# Reading a minibinder interface on a STAS/SEC14 domain, edit by edit

The target is a STAS/SEC14 domain-containing protein from Pseudomonadota, and the binder is a 90-residue helical minibinder. Nothing here was measured at the bench: every structure and every outcome is a model's prediction.

Target sequence: MPKNEIAEIIFKETTTANDLFCQFDDQNGVLLLDVKKPFTEEDFETIAAIIDPYFASRGELKGVILHAKKFPYWNGHANRQQYLNFARNNHFKFRKAAFSMDGFFIKIIARIARGRVHPEIKLFKYDQIAKAQSWILFK

Starting binder: SEEEEEEEELDKMIDDFVEAIDGNGVSDEVIDFVIEYVMEMMQYEPDPDEEEVIMVLQVLMEFLKDNGDYDSESYDFIMKKMKQEGEEDD

Predicted structure:
């Protein structure tokens, strides 16, 4: 019976039509956002439909993982504002926020956000989702 | 390696810039501009080299200077660090 320290974390796919960009572990309150294309208004509504019931009944989520290879990924100024508005309206619902992505500019954004948002913020490399999960779950 | 050391120095320069901005009472309007500009640059150049990061920081510092919404001590500190990165050896 092998023990695997990395493989014990399970993400449950959502029942919504969002396919694979959004995964939620409702047992632990951990949301994974896999950003491969610009989010539409419907995508933000789908994410909110996961977050809001959990927050109302169970309280603060343990965390969110934002996973992107070339984040940010949006189309034009209006779409960028949707990302900012979503963060502004929902950041207080999470204890921790992990950015699983490479890049120097994201460090500036994360450092500025740290002083202005509720969750504890930590950067991880793109291929470090498992480390981000462990950070959220075990401290 | 030399590449890893250069990346660590660039990280430190970014941290120093953000700490200077964060610690000097920069207005929310200026912070919004910094965020918007960096987000714009991330979209166009998501994997910048050192020269590109320095250019972005220089543009941000000129914005702070032009709008007069900055602490002069933080400006001098950041510009001094940026000039040290470009100075010639003896």

In the starting model, binder helices 1 and 2 did most of the work. Helix 1 set Leu10 on the target's Phe104 and Ile14 on its Ile108, while Asp11, Asp15 and Asp22 formed salt bridges with the target's Lys107, Arg111 and Arg116. Helix 2 laid Ile35, Val38 and Met42 over a greasy patch that includes the target's Phe105, Ile109 and Ile112. Glu36 and Glu40 paired with its Arg80, and Gln43 hydrogen-bonded to its Trp74. Helix 3 added Val53 and Val56 against Phe105.

Each step below was built on the incumbent, the best design so far.

## The helix 1 and helix 2 faces

Step 1 combined p.Glu7Ser on helix 1 with p.Ile31Trp and p.Val38Ala on helix 2. Together they were predicted to be deleterious, so the start remained the incumbent. Glu7 had lain against the target's Phe104, Ile31 against Arg116, and Val38 against Phe105, Ile108 and Ile109. The new complex was not modelled reliably enough to read its contacts. One plausible factor is that alanine offers less greasy surface than valine to that patch.

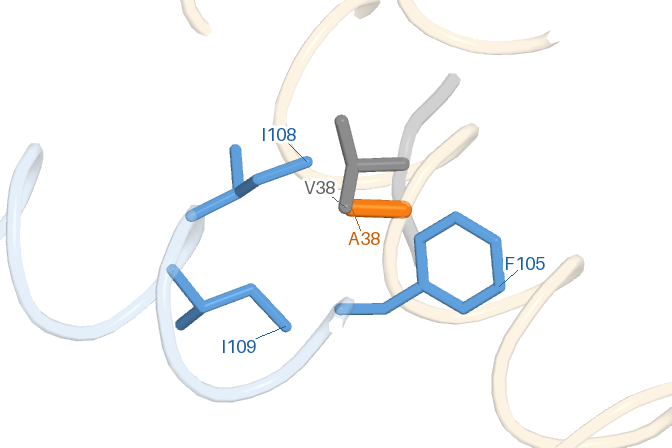
Close-up of p.Val38Ala near the target's Phe105, Ile108 and Ile109, with the old side chain in gray, the new one in orange and the target's residues in blue. In every panel, a dashed line is a polar contact in that particular model; some don't hold up in repeat predictions, and the text doesn't count them.

Step 2 paired p.Asp11Tyr on helix 1 with p.Glu40Asp on helix 2. The pair was predicted to destabilize the complex strongly and was dropped. In the incumbent, Asp11 bridged to the target's Lys107 and Glu40 to its Arg80. Tyrosine has no negative charge to offer Lys107, which may have contributed, whereas aspartate keeps the charge at 40. The new contacts could not be read with any trust.

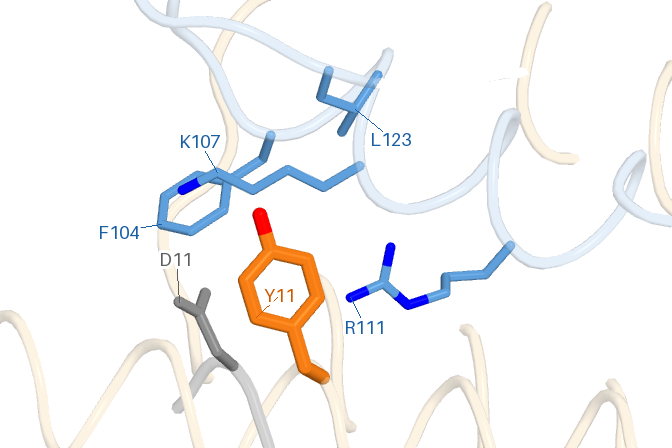
Close-up of p.Asp11Tyr with the target's Phe104, Lys107, Arg111 and Leu123.

Step 3 brought p.Val38Ala back, now with p.Met42Leu on helix 2 and p.Glu52Leu on helix 3. Predicted affinity fell sharply, and the incumbent stood. Val38 and Met42 had both been buried against the target, Met42 touching Phe71, Pro72, Phe105 and Ile106, while Glu52 only grazed Phe105. Lost bulk at 38 may again have mattered, but without a dependable new model the three edits can't be separated.

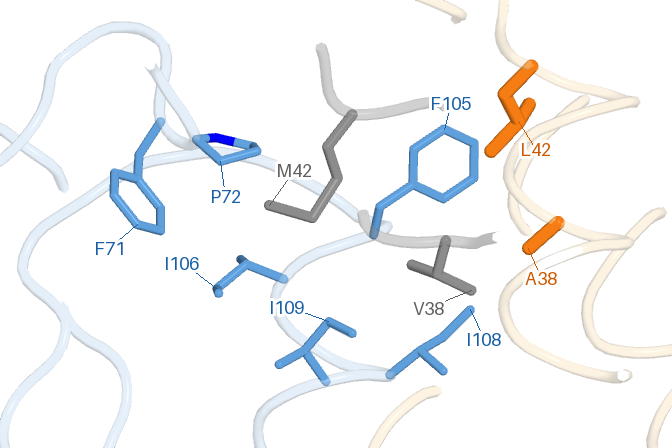
Close-up of p.Met42Leu and p.Val38Ala, laid onto the earlier design's pose, with the target's Phe71, Pro72, Phe105, Ile106, Ile108 and Ile109.

## The end of helix 2, by the target's Trp74

Step 4 changed neighbors on helix 2, p.Met42Ala and p.Gln43Asn. The pair was predicted to be beneficial and became the incumbent. Ala42 still rested on the target's Phe71, Pro72 and Phe105, giving up only Ile106. Asn43 lost the hydrogen bonds Gln43 had made to Trp74 and merely brushed Pro72 and Trp74. The contacts therefore shrank while the prediction improved, and they don't explain why.

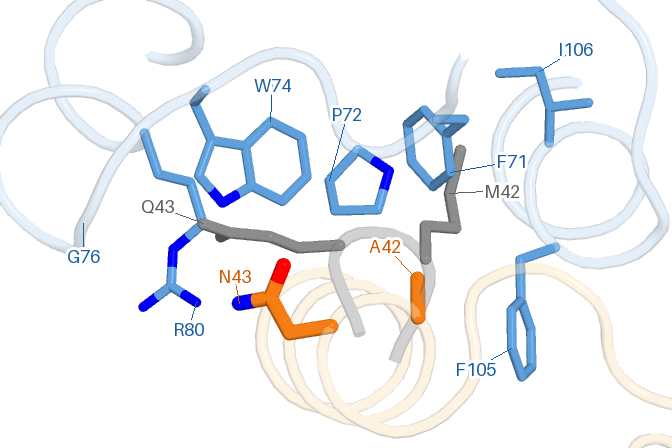
Close-up of p.Met42Ala and p.Gln43Asn with the target's Phe71, Pro72, Trp74, Gly76, Arg80, Phe105 and Ile106.

Step 5 tried p.Ile35Leu on helix 2, p.Asp47Glu in the following loop and p.Asp89Ala near the C-terminus. The set was predicted to be deleterious and was not kept. Leu35 held the target's Ile112 but lost Ile109, and Val56 on helix 3 came away from Phe105. Glu47 gained a touch on Phe105, while residue 89 met nothing before or after. The thinner greasy contact is a possible reason.

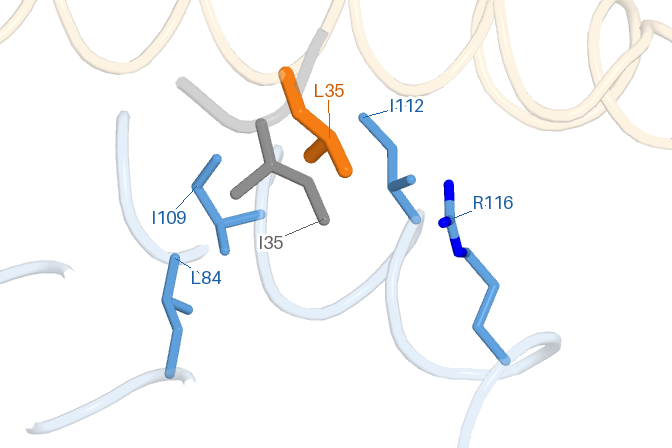
Close-up of p.Ile35Leu with the target's Leu84, Ile109, Ile112 and Arg116.

Step 6 put p.Met39Ile on helix 2 together with p.Glu45Lys in the loop. The result was predicted to be neutral, so the incumbent stayed. Ile39 kept the target's Trp74 and Arg80 but lost Leu84 and Ile109. Meanwhile the binder's Ile21 gained packing on Ile112, which may have offset that. Residue 45 grazed Phe105 in either form.

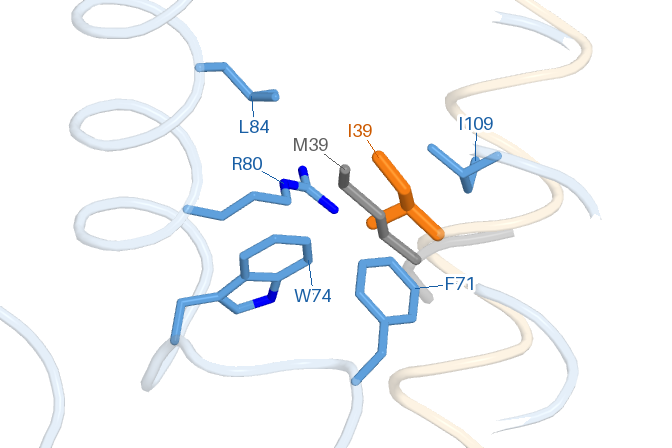
Close-up of p.Met39Ile with the target's Phe71, Trp74, Arg80, Leu84 and Ile109.

Step 7 introduced p.Glu36Tyr and p.Val38His, both on helix 2. A large predicted loss followed, and the edits were discarded. Glu36 had only a light touch on the target's Arg80, but Val38 was packed on Phe105, Ile108 and Ile109. Histidine is more polar than valine and probably suits that greasy pocket less well. The new contacts were not reliably modelled.

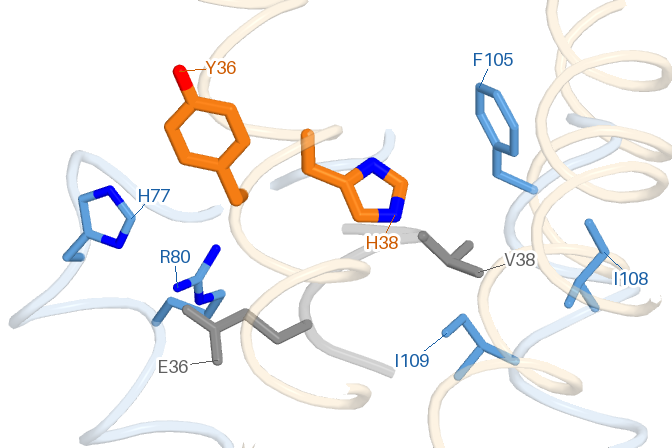
Close-up of p.Val38His and p.Glu36Tyr, laid onto the earlier design's pose, with the target's His77, Arg80, Phe105, Ile108 and Ile109.

## Helix 1 and the target's basic residues

Step 8 joined p.Ile14Glu on helix 1 to p.Pro48Leu in the loop before helix 3. Predicted affinity was lower, and the incumbent held. Glu14 gained salt bridges with the target's Lys107 and Arg111 but gave up Ile108, which Phe17 then covered. Elsewhere, Asp22 lost its bridge to Arg116, and Leu48 met Phe105 less closely than Pro48 had. The new charge pairs apparently did not repay those losses.

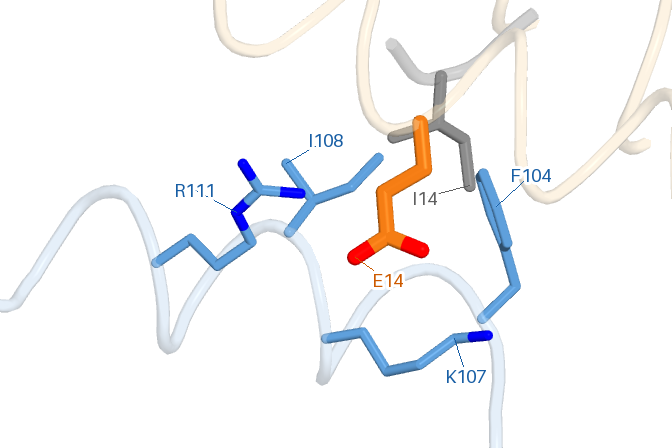
Close-up of p.Ile14Glu, with the old binder laid onto the new pose, and the target's Phe104, Lys107, Ile108 and Arg111.

Step 9 combined p.Asp22Ala on helix 1, p.Val56Met on helix 3 and p.Gly68Lys in a distant loop. The trio was predicted to be strongly deleterious and was rejected. Ala22 cannot form the salt bridge Asp22 had made with the target's Arg116, a likely contributor. Met56 still packed on Phe105, and residue 68 touched nothing either way.

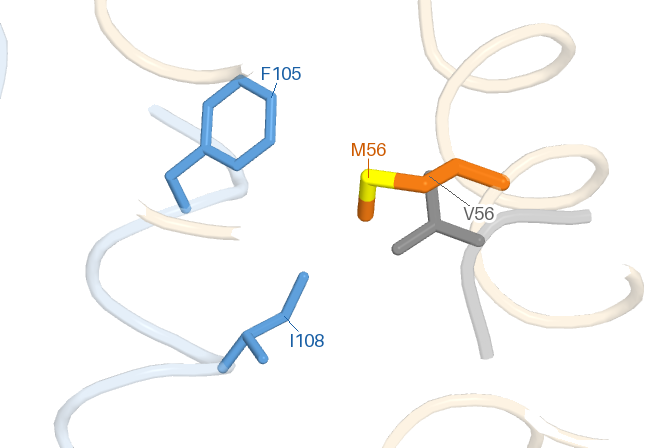
Close-up of p.Val56Met with the target's Phe105 and Ile108.

Step 10 trimmed two side chains, p.Phe17Leu on helix 1 and p.Asn43Ser on helix 2. The complex was predicted to be destabilized, and the incumbent was retained. Leu17 picked up faint contact with the target's Ile108 and Ile112, and Ser43 stayed loosely near Pro72 and Trp74. Ala42 did lose Phe71, but Glu45 gained a salt bridge with Lys70. These small shifts don't account for the loss.

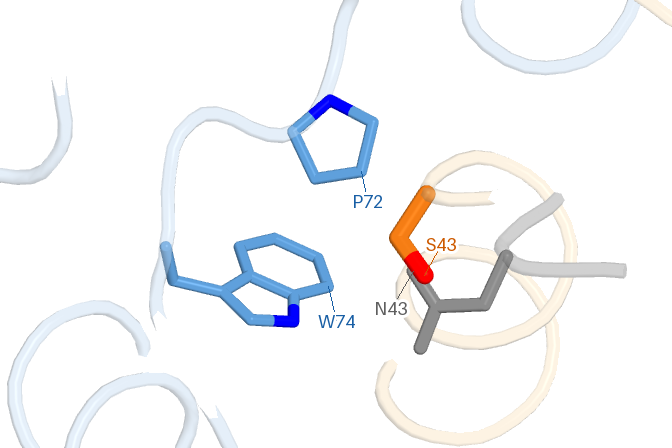
Close-up of p.Asn43Ser with the target's Pro72 and Trp74.

## Helix 2 opposite Arg80, and the loop after it

Step 11 placed p.Ile21Lys on helix 1 and p.Glu40Arg on helix 2. Predicted affinity dropped a long way, and neither edit was carried forward. Glu40 had bridged to the target's Arg80 and hydrogen-bonded to His77. Arginine there would set positive charge against positive charge, a reasonable suspect. Ile21 had no steady contact to lose, and the new interface could not be read.

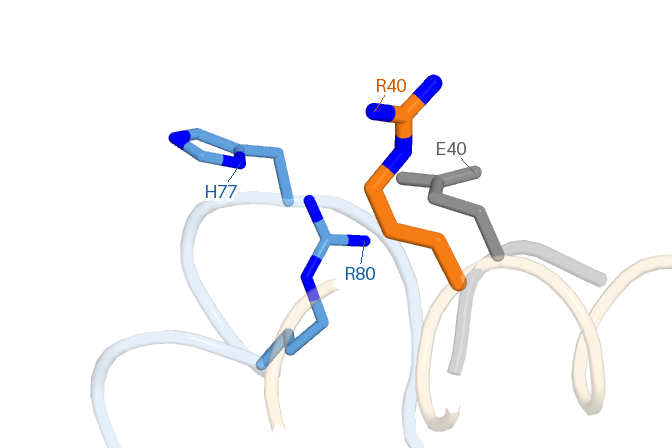
Close-up of p.Glu40Arg with the target's His77 and Arg80.

Step 12 applied p.Asp15Met on helix 1, p.Met41Pro within helix 2 and p.Pro46His in the loop. The combination was predicted to be severely deleterious and went no further. Asp15 had held a salt bridge with the target's Arg111, Met41 had packed on Phe105, and Pro46 had skimmed Lys70 and Phe71. Proline tends to disrupt helices, so p.Met41Pro may have disturbed the binder itself, though no trustworthy model shows it.

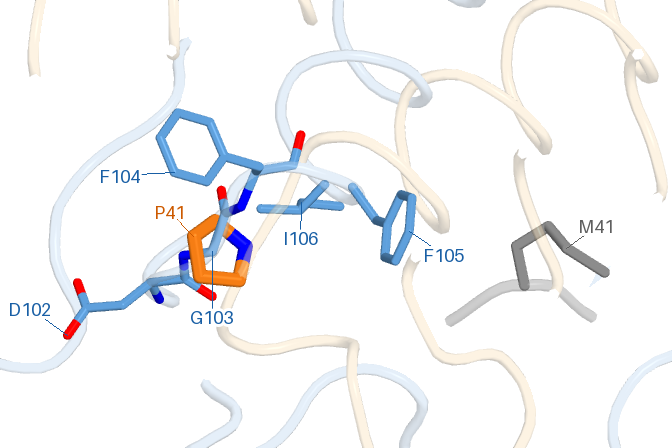
Close-up of p.Met41Pro, laid onto the earlier design's pose, with the target's Asp102, Gly103, Phe104, Phe105 and Ile106.

Step 13 returned to both regions with p.Glu40Thr and p.Pro46Asn. It too came with a large predicted loss, leaving the incumbent in place. Uncharged Thr40 only brushed the target's Arg80, losing the salt bridge and the hydrogen bond to His77. Asn46 kept a light touch on Lys70 but not Phe71. The missing charge at 40 is the clearest change, despite a new Glu7 bridge to Lys107.

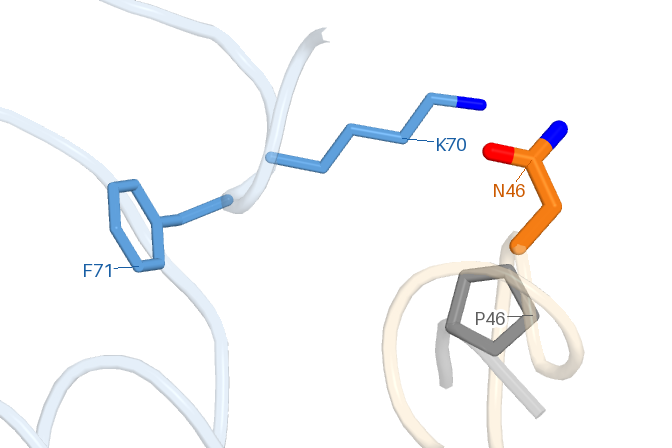
Close-up of p.Pro46Asn with the target's Lys70 and Phe71.

Step 14 matched p.Asp11Asn on helix 1 with p.Pro46Phe in the loop. Together they were predicted to destabilize the complex greatly, and the incumbent survived. Asn11 touched the target's Lys107 and Arg111 lightly but, being neutral, could not form a salt bridge. Phe46 lost its target contact, and Val56 left Phe105. Glu7 did gain a bridge to Lys107, so the contacts only partly explain so large a fall.

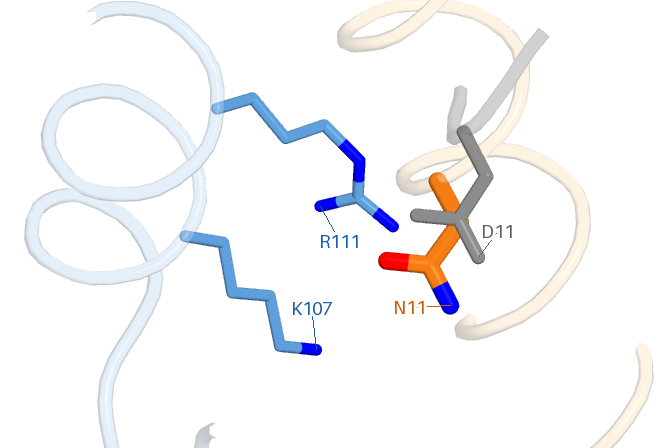
Close-up of p.Asp11Asn with the target's Lys107 and Arg111.

Step 15 added p.Asp32Trp and p.Glu40Tyr on helix 2 and p.Pro46Lys in the loop. The outcome was predicted to be far worse, so all three were dropped. Trp32 gained broad packing on the target's Leu84, Ala87, Arg88 and Val117. Tyr40, however, only packed on Arg80 where Glu40 had paired with its charge, and Lys46 faced the like-charged Lys70. Those charge changes may have outweighed the new surface.

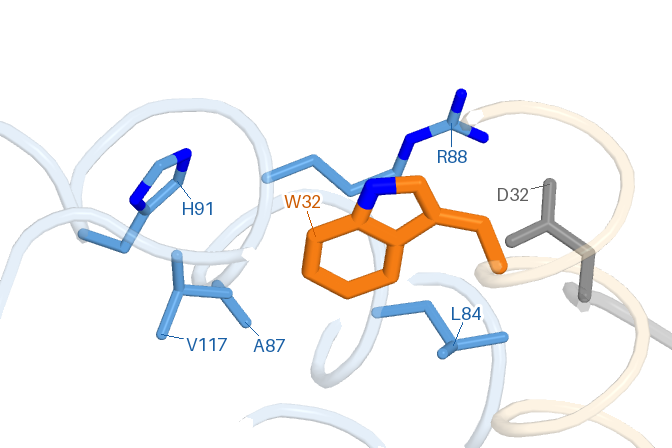
Close-up of p.Asp32Trp with the target's Leu84, Ala87, Arg88, His91 and Val117.

## The greasy center and its edges

Step 16 enlarged two side chains, p.Asp22Trp on helix 1 and p.Val38Phe on helix 2. Predicted affinity fell heavily, and the incumbent remained. Phe38 kept every target contact of Val38 and added Ile112. Trp22 packed on Arg116 instead of bridging to it, while Asp28 and Asp32 supplied new salt bridges there. Val56 lost Phe105, but the contacts as a whole don't explain the size of the drop.

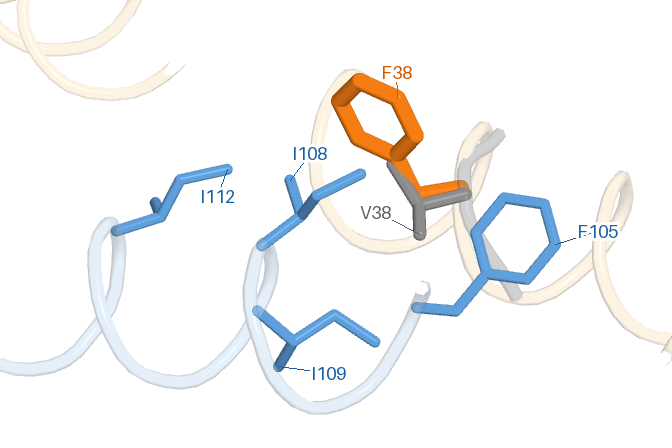
Close-up of p.Val38Phe with the target's Phe105, Ile108, Ile109 and Ile112.

Step 17 made three modest swaps, p.Ile31Val and p.Ile35Leu on helix 2 and p.Pro48Ala in the loop. They were predicted to be beneficial as a set and became the incumbent. Val31 stayed on the target's Arg116, Leu35 on Ile109 and Ile112, and Ala48 on Phe105. Glu50 also came to rest on Phe104. Preserved greasy contact fits the result, although it doesn't show which edit helped.

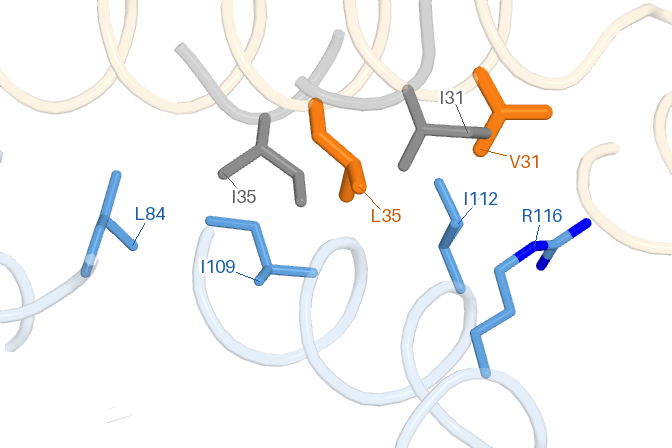
Close-up of p.Ile35Leu and p.Ile31Val with the target's Leu84, Ile109, Ile112 and Arg116.

Step 18 paired p.Glu40Asp on helix 2 with p.Glu50Leu on helix 3. This was a predicted gain, and both edits were carried forward. Asp40 kept the salt bridge with the target's Arg80. Leu50 stayed on Phe104, where a greasy side chain plausibly suits the aromatic ring better than a charged one. Glu36 also bridged to Arg80, though Asp47 lost its bridge to Lys70.

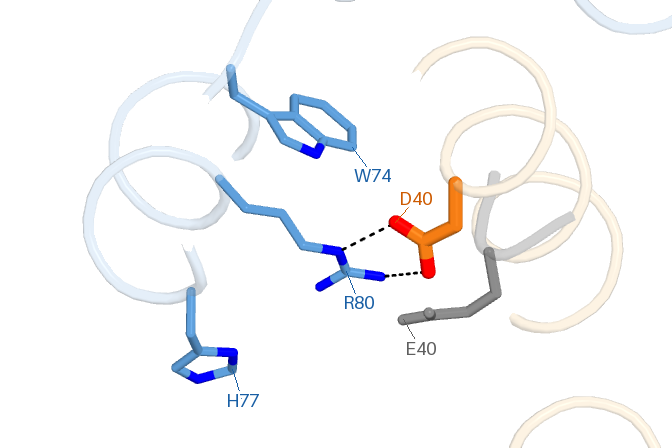
Close-up of p.Glu40Asp with the target's Trp74, His77 and Arg80.

## The final design

The overall best was the design from step 18, predicted to bind far better than the start. It carries p.Ile31Val, p.Ile35Leu, p.Glu40Asp, p.Met42Ala, p.Gln43Asn, p.Pro48Ala and p.Glu50Leu. In its model, the Asn43 side chain hydrogen-bonds to the target's Trp74 and to the backbone of Pro72 and Trp74.

Final binder: SEEEEEEEELDKMIDDFVEAIDGNGVSDEVVDFVLEYVMDMANYEPDADLEEVIMVLQVLMEFLKDNGDYDSESYDFIMKKMKQEGEEDD

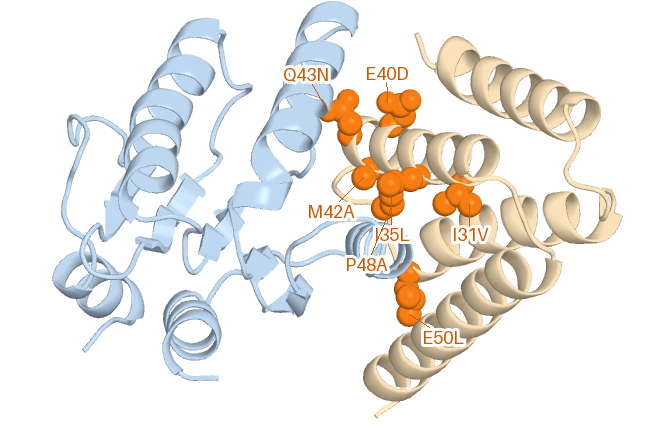
The whole final complex, with the target in pale blue, the binder in pale orange and the side chains that differ from the start as orange spheres.

## What this target wants from a binder

Every step changed more than one residue, so these are leanings, not isolated effects.

The predictions favor a greasy core against the target's Phe104, Phe105, Ile108, Ile109 and Ile112. In the final model, Leu10, Ile14, Leu35, Val38, Leu50, Val53 and Val56 supply it. Valine looks the safest choice at 38, since alanine, histidine and phenylalanine appeared only in losing sets. Leucine at 35 lost in one set and won in another, so its value depends on context. Small alanines at 42 and 48 were both part of gains.

Around that core, the predictions favor acidic side chains facing the target's basic ones: Asp11 for Lys107, Asp15 for Arg111 and an acid at 40 for Arg80. Aspartate at 40 appeared in both a losing and a winning set, but threonine, arginine and tyrosine only in losing ones. For Arg116, Asp22 served in earlier models and Asp28 does in the final one; replacing Asp22 never accompanied a gain.

At the edge near Trp74, asparagine at 43 is favored over serine, though only tentatively. Pro46 is best left alone, as each replacement came in a badly losing set. The predictions also advise against proline inside helix 2, positive charge facing Arg80, and trading core packing for extra charge or sheer bulk.